# Antibody Fv variants against a bacterial SnoaL-like domain protein

The target is a bacterial SnoaL-like domain protein. Its modelled binding site combines a helical face near the N terminus with neighbouring strands.

Target sequence: MESNSFVAAKNEQIELLRDGKPLEAFDAFFASSVQMYANDVLFADGAAEGRAKQEPFISAAQSIIGKIEDVVIDETRGLCAFRNLSQFVDGAGVAQQIDGLCWQRWDAGKVVEERYYDGEVMNALLKDGLLQDLAGHMTMKEAE

Starting antibody Fv: VH: QITLKESGPTLVKPTQTLTLTCTVSGFSFAEYLVHWIRQPPGKALEWLGVISFLDYKRYNAAFMSRLTITKDNSKNQVVLTMNNMDPVDTATYYCARHHSDDTYFDYWGQGTLVTVSS VL: DIQMTQSPSSLSASVGDRVTITCKASQDIMDDLAWYQQKPGKAPKLLIYDASNRFTGVPDRFSGSGYGTDFTFTISSLQPEDIATYFCQQYLQKPYTFGQGTKLEIK

In silico complex, binder last:
Amino acid sequence: MESNSFVAAKNEQIELLRDGKPLEAFDAFFASSVQMYANDVLFADGAAEGRAKQEPFISAAQSIIGKIEDVVIDETRGLCAFRNLSQFVDGAGVAQQIDGLCWQRWDAGKVVEERYYDGEVMNALLKDGLLQDLAGHMTMKEAE
Amino acid sequence: QITLKESGPTLVKPTQTLTLTCTVSGFSFAEYLVHWIRQPPGKALEWLGVISFLDYKRYNAAFMSRLTITKDNSKNQVVLTMNNMDPVDTATYYCARHHSDDTYFDYWGQGTLVTVSS
Amino acid sequence: DIQMTQSPSSLSASVGDRVTITCKASQDIMDDLAWYQQKPGKAPKLLIYDASNRFTGVPDRFSGSGYGTDFTFTISSLQPEDIATYFCQQYLQKPYTFGQGTKLEIK
């Protein structure tokens, strides 16, 4: 994927998330073989599993308002990160707030790895400079 | 230098189709979206719509039955087409951009007044 | 659609005065609010984004505050060149919507 194509695809993912359409973003941009982690614990191995785990919560939501901030990109390595501050009204009518950090590795126009962080794990990573060096996070994970 | 400029007819008869072109320079459609916004005389601005980074259409529901926005990356142009014009559509039409990381409009075109009358 | 209610609709003040304009959203928009200055016959200019951040090159006398539904725009010491219409815009949710504006005049 050319660098310009990665940038456009990544930006379109973010626009879909801002439009409150997270399943459309998932279906459009996640590779069938994607590996997904939540606070460094495997959440899904493959898009089919990832979709099955997310879809019930997203479909039950009465409304979704997407808010994405702190977008950072390493274009040459196909990395991006962003903070997801979206709000939704769950199936029981209760207002909920997301505050998490997505780190993504892209290949051939698709997300092939996503790592979601929240709470204290997110705060530690932000303090350690993840947004200032996305490739450094990747190198640290490989050494472990 | 960042520029956006609206061009097209300034007078349209009722029922006709309006076509306006926004020609841009100094930035990339890979990083910025260009939106269409209008301002009827003496009234608040109204957001019309945008064509997204991969050409998905996002239109204000109030206008979506009459509205088409297209983009030509090679010509640095975003084109608004609005069918079945009516005198209430008289307004100054603007194009404006936002960066992919943001959603506020940092640069606007000068605007073009379109009058719809017999 | 999120309605933006702006007040006052017009305002007259003297050079050096502190000017305050308010904007109220019909539902929670967090801090996704911008303030623009528009002079007659000219394109709007961005002054404030994310409720409180000054855009590049905007003088320090312009400021904004607020979160949720209630927002305030302030000119700390009015200058003659500040004659314009000022309006807010929410950008949390499409369709993006605008206040009707406050026309500011110098006494």

All structures and binding outcomes described here come from computation, not measurement. Numbering is sequential along each chain; antibody residues are labelled heavy or light, and all others belong to the target. Each candidate is built on and compared with the incumbent, the best design so far.

## The light chain at the strands

The first candidate carries light D31T in CDR-L1, where the aspartate forms a salt bridge with Lys67 and lies near the similarly charged Glu69. Predicted binding is reduced, and the starting design stands. Threonine only grazes Lys67, and light Leu92 also loses its contact with that lysine. The salt bridge probably outweighs any repulsion from Glu69.

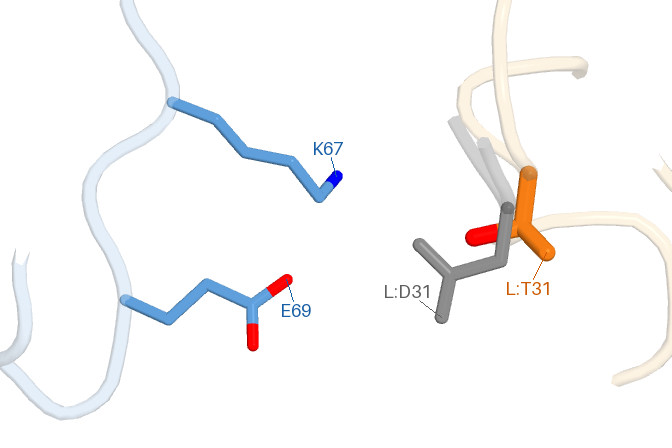
Light D31T beside Lys67 and Glu69, with the old side chain gray, the new one orange and target residues blue. The close-ups each come from a single predicted structure, whose polar contacts are dashed; some don't hold up in repeat predictions, and the text doesn't count them.

Light L92Q replaces a CDR-L3 leucine that rests against Ile65 and Lys67. It is predicted to weaken binding greatly and is not kept. Glutamine retains the Ile65 contact and hydrogen-bonds to the Gly66 backbone but leaves Lys67, while heavy Thr103 loses contact with Arg18. The new bond seems a poor exchange for leucine's hydrophobic packing.

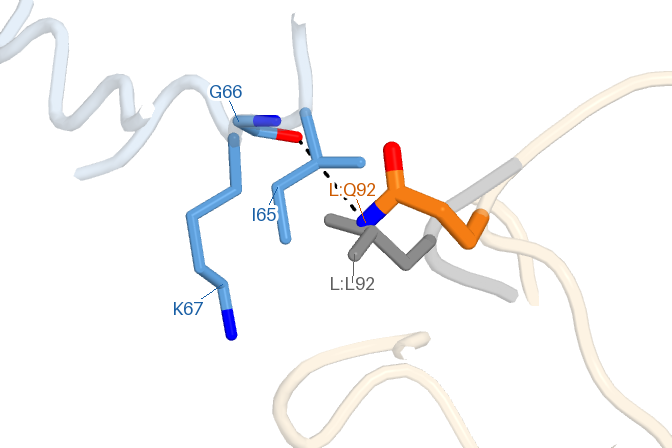
Light L92Q with target Ile65, Gly66 and Lys67.

## The helical face and adjoining strands

Heavy Y56I alters a CDR-H2 tyrosine lying against Glu12 and Leu16. Predicted binding is essentially unchanged, so tyrosine stays. Isoleucine merely brushes Glu12, and heavy Arg58 loses its salt bridge to that residue, suggesting that these contacts contribute little.

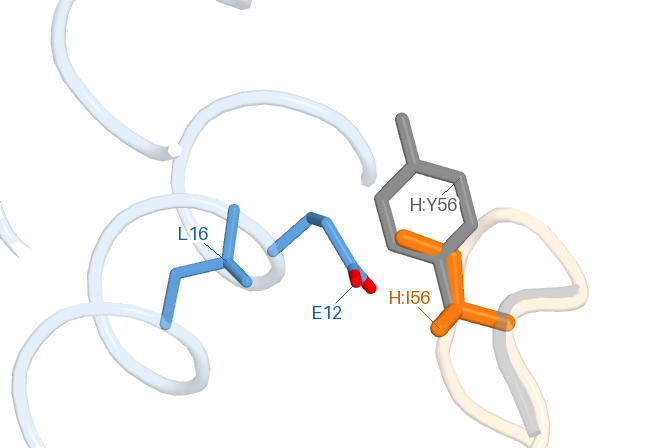
Heavy Y56I with target Glu12 and Leu16.

The next candidate is heavy S100D/light L92I. The CDR-H3 serine contacts and hydrogen-bonds to Asn11 and makes a backbone hydrogen bond to Arg18; the leucine touches Ile65 and Lys67. The pair is predicted to be strongly deleterious and is discarded. Aspartate holds no stable target contact, and isoleucine reaches only Ile65. Either loss could be responsible.

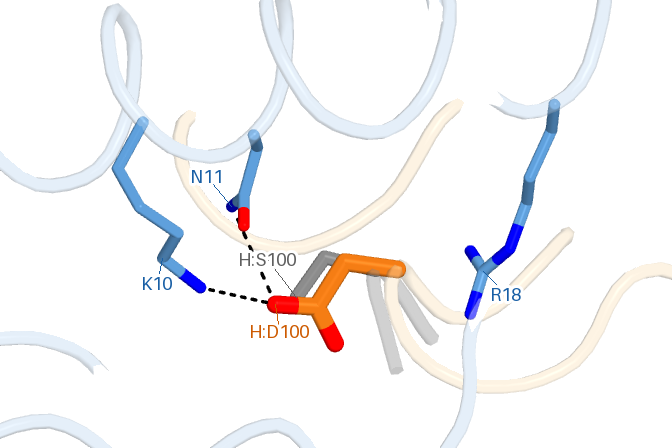
Heavy S100D with target Lys10, Asn11 and Arg18.

Heavy D102Y replaces a CDR-H3 aspartate in marginal contact with Arg18. Predicted binding is improved, and this candidate becomes the incumbent. Tyrosine is equally peripheral, and the heavy Arg58 salt bridge to Glu12 disappears, so the contacts do not explain the gain. Removing a negative charge near an acid-rich helix is one possible reason.

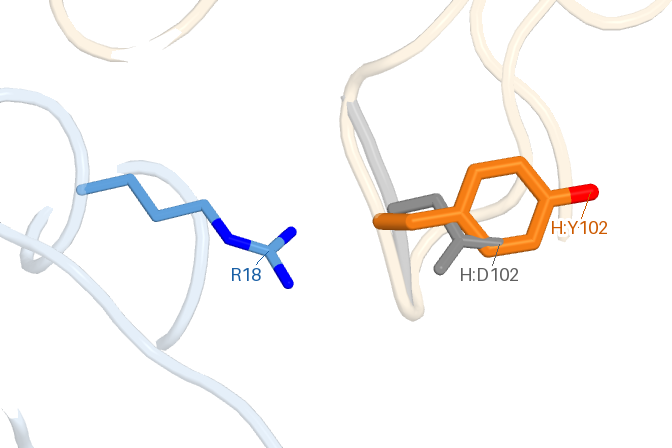
Heavy D102Y with target Arg18.

## The heavy-chain loops around Asn11, Glu12 and Arg18

Heavy S52V removes a CDR-H2 hydroxyl that hydrogen-bonds to Glu12. The substitution is expected to hurt, and serine is retained. Valine scarcely reaches Glu12, and heavy Phe53 and Leu54 lose their backbone hydrogen bonds to it, although heavy Arg58 regains its salt bridge. The small, polar serine probably helps arrange the loop around this carboxylate.

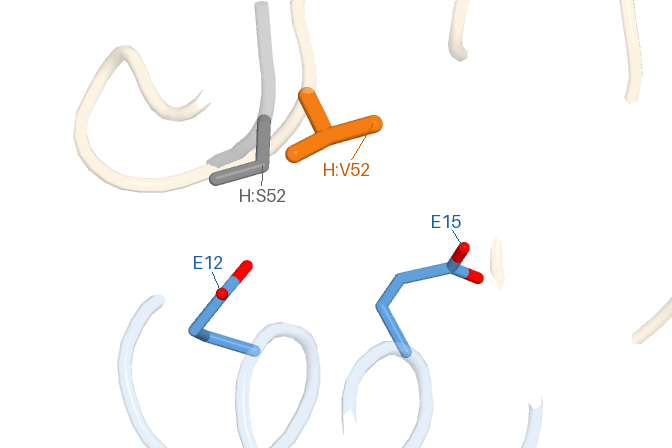
Heavy S52V with target Glu12 and Glu15.

Heavy A30T/T103D changes a CDR-H1 alanine whose backbone bonds to Asn11 and a CDR-H3 threonine that leans on Arg18. Predicted binding is sharply reduced, and the incumbent stands. The new threonine preserves the backbone bond, whereas aspartate gives up the Arg18 contact and sits near Glu15. Charge repulsion is a plausible cause, though neither substitution is tested alone.

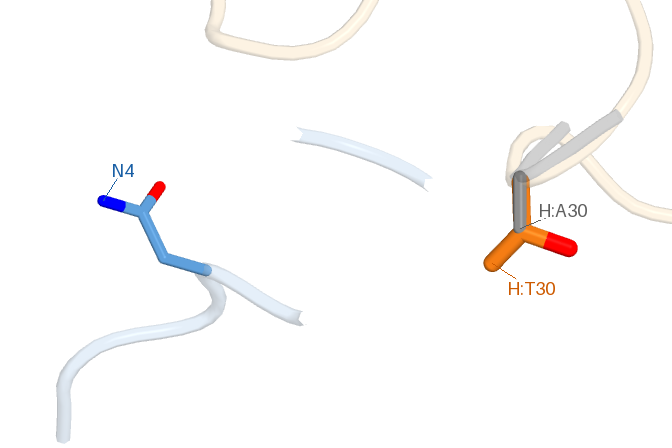
Heavy A30T with target Asn4.

Heavy F53Y adds a hydroxyl to a CDR-H2 residue that contacts Asn11 and Glu15 and bonds through its backbone to Glu12. The change is predicted to be neutral and is not adopted. Tyrosine keeps these interactions and adds packing against Ala8 and Glu12, so either aromatic ring appears adequate.

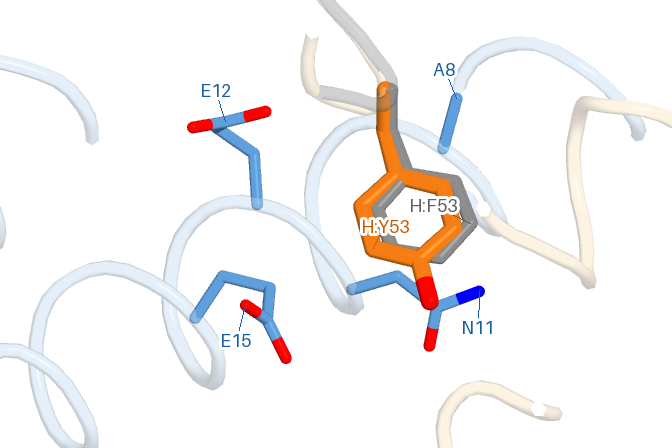
Heavy F53Y with target Ala8, Asn11, Glu12 and Glu15.

In heavy L54K/Y102Q, the outgoing CDR-H2 leucine nestles against Ala8, Glu12 and Phe29, while the tyrosine skims Arg18. Together the substitutions are predicted to weaken binding, and both are dropped. Lysine keeps the Glu12 contact and backbone bond but exchanges Ala8 and Phe29 for Ala9; glutamine remains peripheral. Heavy Asp101 gains a salt bridge to Lys10. Lost hydrophobic contact may account for the result, but so may removal of the tyrosine.

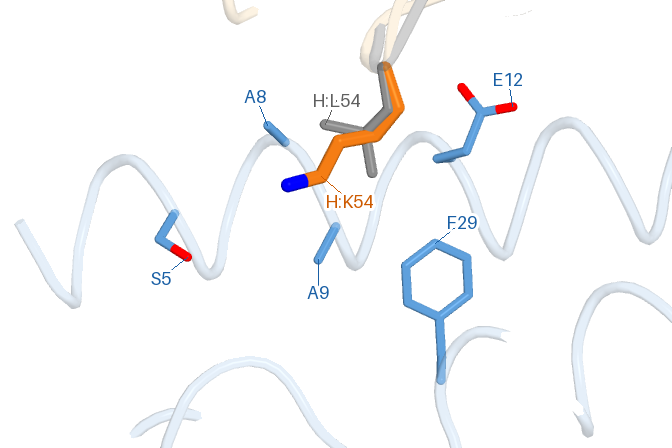
Heavy L54K with target Ser5, Ala8, Ala9, Glu12 and Phe29.

Heavy D101W replaces a CDR-H3 aspartate whose backbone hydrogen-bonds to Arg18. It is predicted to be deleterious, so aspartate remains. Tryptophan preserves that bond, lies against Val71 and hydrogen-bonds to the Val71 backbone. These added contacts do not account for the decline, which may reflect the cost of accommodating a bulky ring or losing a charge near Lys10.

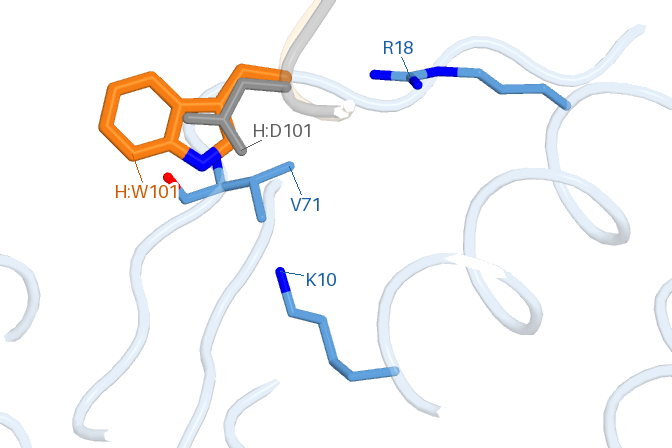
Heavy D101W with target Lys10, Arg18 and Val71.

Heavy Y102E/T103S alters two neighbours of Arg18: the tyrosine that grazes it and the threonine packed against it. Predicted binding is reduced, and neither is carried forward. Both new residues make only glancing contact with Arg18, although salt bridges form from heavy Arg58 to Glu12 and heavy Asp101 to Lys10. Losing threonine's methyl group and restoring an acid at heavy position 102 could each contribute.

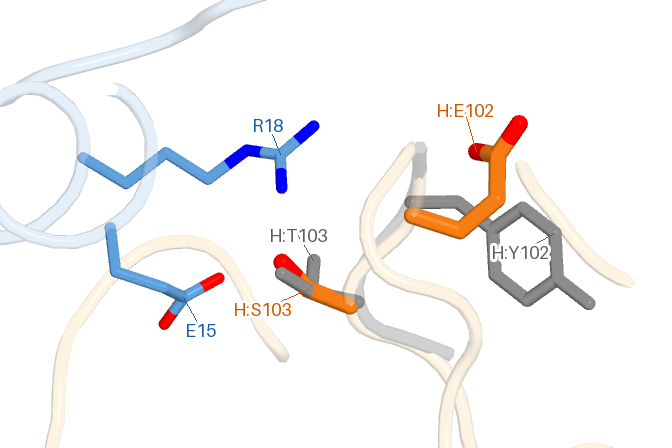
Heavy Y102E/T103S with target Glu15 and Arg18.

Heavy Y56V/S100E replaces the tyrosine on Glu12 and Leu16 and the serine bonded to Asn11 and Arg18. This candidate is expected to hurt binding severely and is set aside. Valine hardly meets Glu12, and heavy Leu54 loses its backbone bond there. Glutamate keeps the serine's contacts and adds a salt bridge to Lys10. Because isoleucine is tolerated at heavy position 56, suspicion falls on the larger, charged residue at heavy position 100, but valine may also disturb CDR-H2.

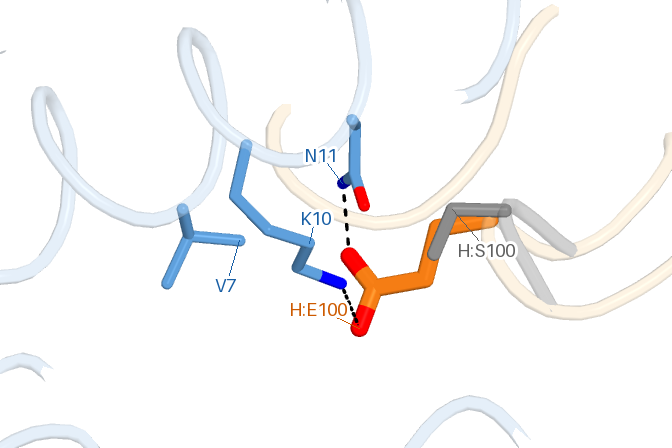
Heavy S100E with target Val7, Lys10 and Asn11.

## Both chains across helix and strand

Heavy T103Q/light Q93I changes the threonine against Arg18 and a CDR-L3 glutamine at the fringe of Ile65. The pair is predicted to strengthen binding and joins heavy D102Y in the incumbent. Heavy Gln103 both packs against and hydrogen-bonds to Arg18, while light Ile93 settles on Ile65. A neutral amide suits a position between opposite charges, and an aliphatic side chain suits Ile65, so either or both may supply the gain.

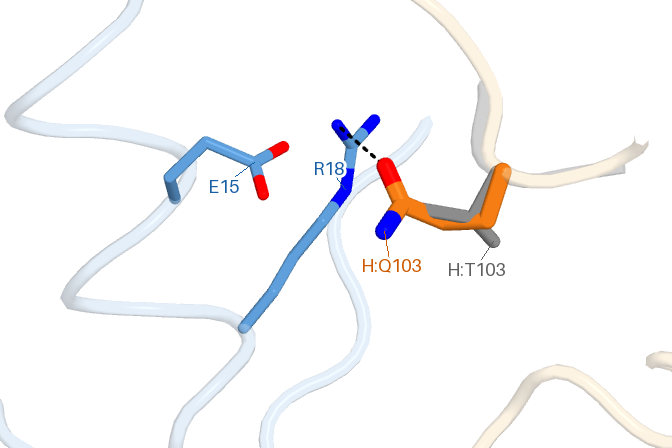
Heavy T103Q with target Glu15 and Arg18.

Heavy S52I/light D31T replaces the serine bonded to Glu12 and the aspartate paired with Lys67. Predicted binding is greatly reduced, leaving the incumbent in place. Isoleucine contacts Glu15 instead of Glu12, and threonine has no persistent partner. Both lost polar interactions probably matter, since single substitutions at each position are also unfavorable.

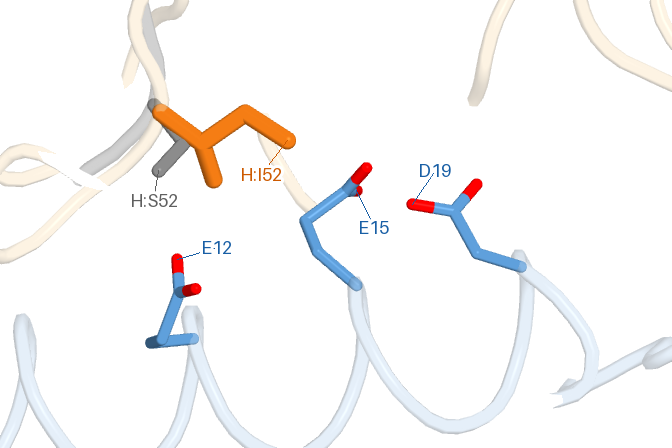
Heavy S52I with target Glu12, Glu15 and Asp19.

## Along the N-terminal helix

Heavy Y56L exchanges the tyrosine against Glu12 and Leu16 for leucine. The predicted effect is neutral, and tyrosine is kept. Leucine touches Glu12 but not Leu16, again suggesting that the aromatic ring is dispensable.

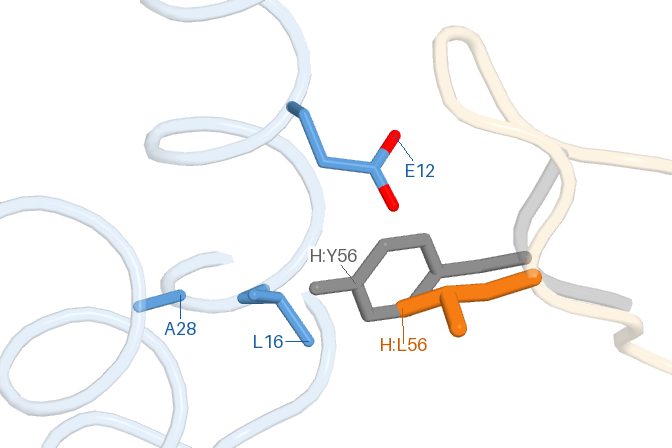
Heavy Y56L with target Glu12, Leu16 and Ala28.

Heavy A30L/S100A changes two residues that hydrogen-bond to Asn11, the alanine through its backbone and the serine through its side chain. The combination is predicted to be beneficial and becomes the incumbent. Heavy Leu30 keeps the backbone bond and extends over Asn4, Val7 and Ala8. Heavy Ala100 loses the side-chain bond but retains Asn11 packing and the backbone bond to Arg18. Added hydrophobic coverage of the helix is a likely reason, although the two effects are not separated.

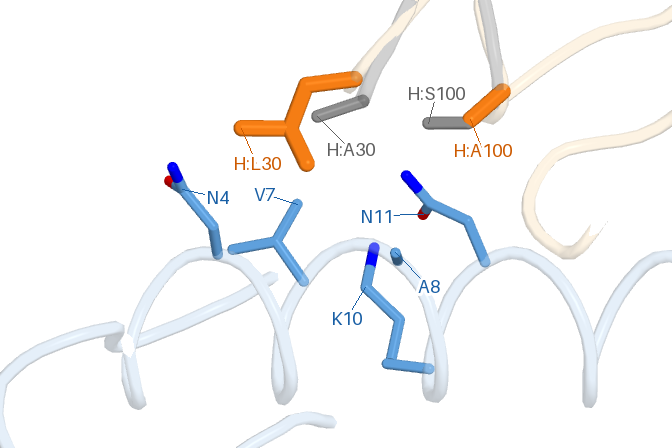
Heavy A30L/S100A with target Asn4, Val7, Ala8, Lys10 and Asn11.

## The interface as a whole

The best design of the series carries heavy A30L/S100A/D102Y/T103Q and light Q93I. Its predicted binding is greatly improved over the start, and its interface is modelled with confidence.

Final sequence: VH: QITLKESGPTLVKPTQTLTLTCTVSGFSFLEYLVHWIRQPPGKALEWLGVISFLDYKRYNAAFMSRLTITKDNSKNQVVLTMNNMDPVDTATYYCARHHADYQYFDYWGQGTLVTVSS VL: DIQMTQSPSSLSASVGDRVTITCKASQDIMDDLAWYQQKPGKAPKLLIYDASNRFTGVPDRFSGSGYGTDFTFTISSLQPEDIATYFCQQYLIKPYTFGQGTKLEIK

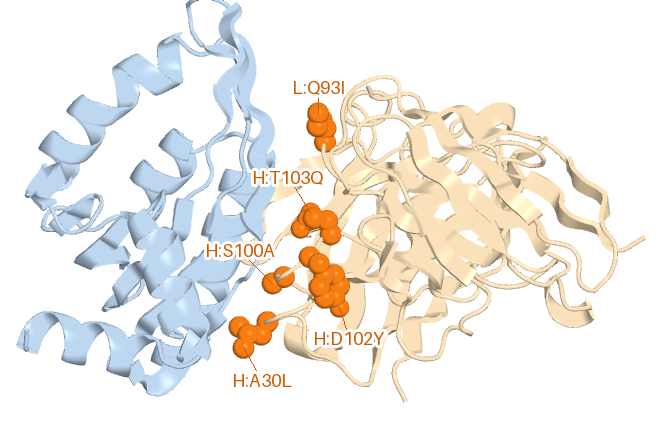
The final complex, with the target pale blue, the antibody pale orange and side chains that differ from the start as orange spheres.

On the helical face, the predictions favor a small hydrogen-bonding residue at heavy position 52, holding Glu12 together with the backbone of heavy positions 53 and 54. Nonpolar packing surrounds this anchor: either phenylalanine or tyrosine at heavy 53 and, on evidence from paired substitutions, leucines at heavy 30 and 54. Heavy 56 accepts tyrosine, leucine or isoleucine. In CDR-H3, the preferred pattern is a small neutral residue at 100, aspartate at 101, tyrosine at 102 and glutamine at 103, with the choices at 100 and 103 also inferred from pairs.

At the strands, the predictions favor aspartate at light 31 for Lys67, leucine at light 92 across Ile65 and Lys67, and probably isoleucine at light 93. They argue against branched nonpolar residues at heavy 52, tryptophan at heavy 101 and glutamine at light 92. Acidic residues at heavy 100, 102 and 103 also appear best avoided, despite the nearby Lys10 and Arg18.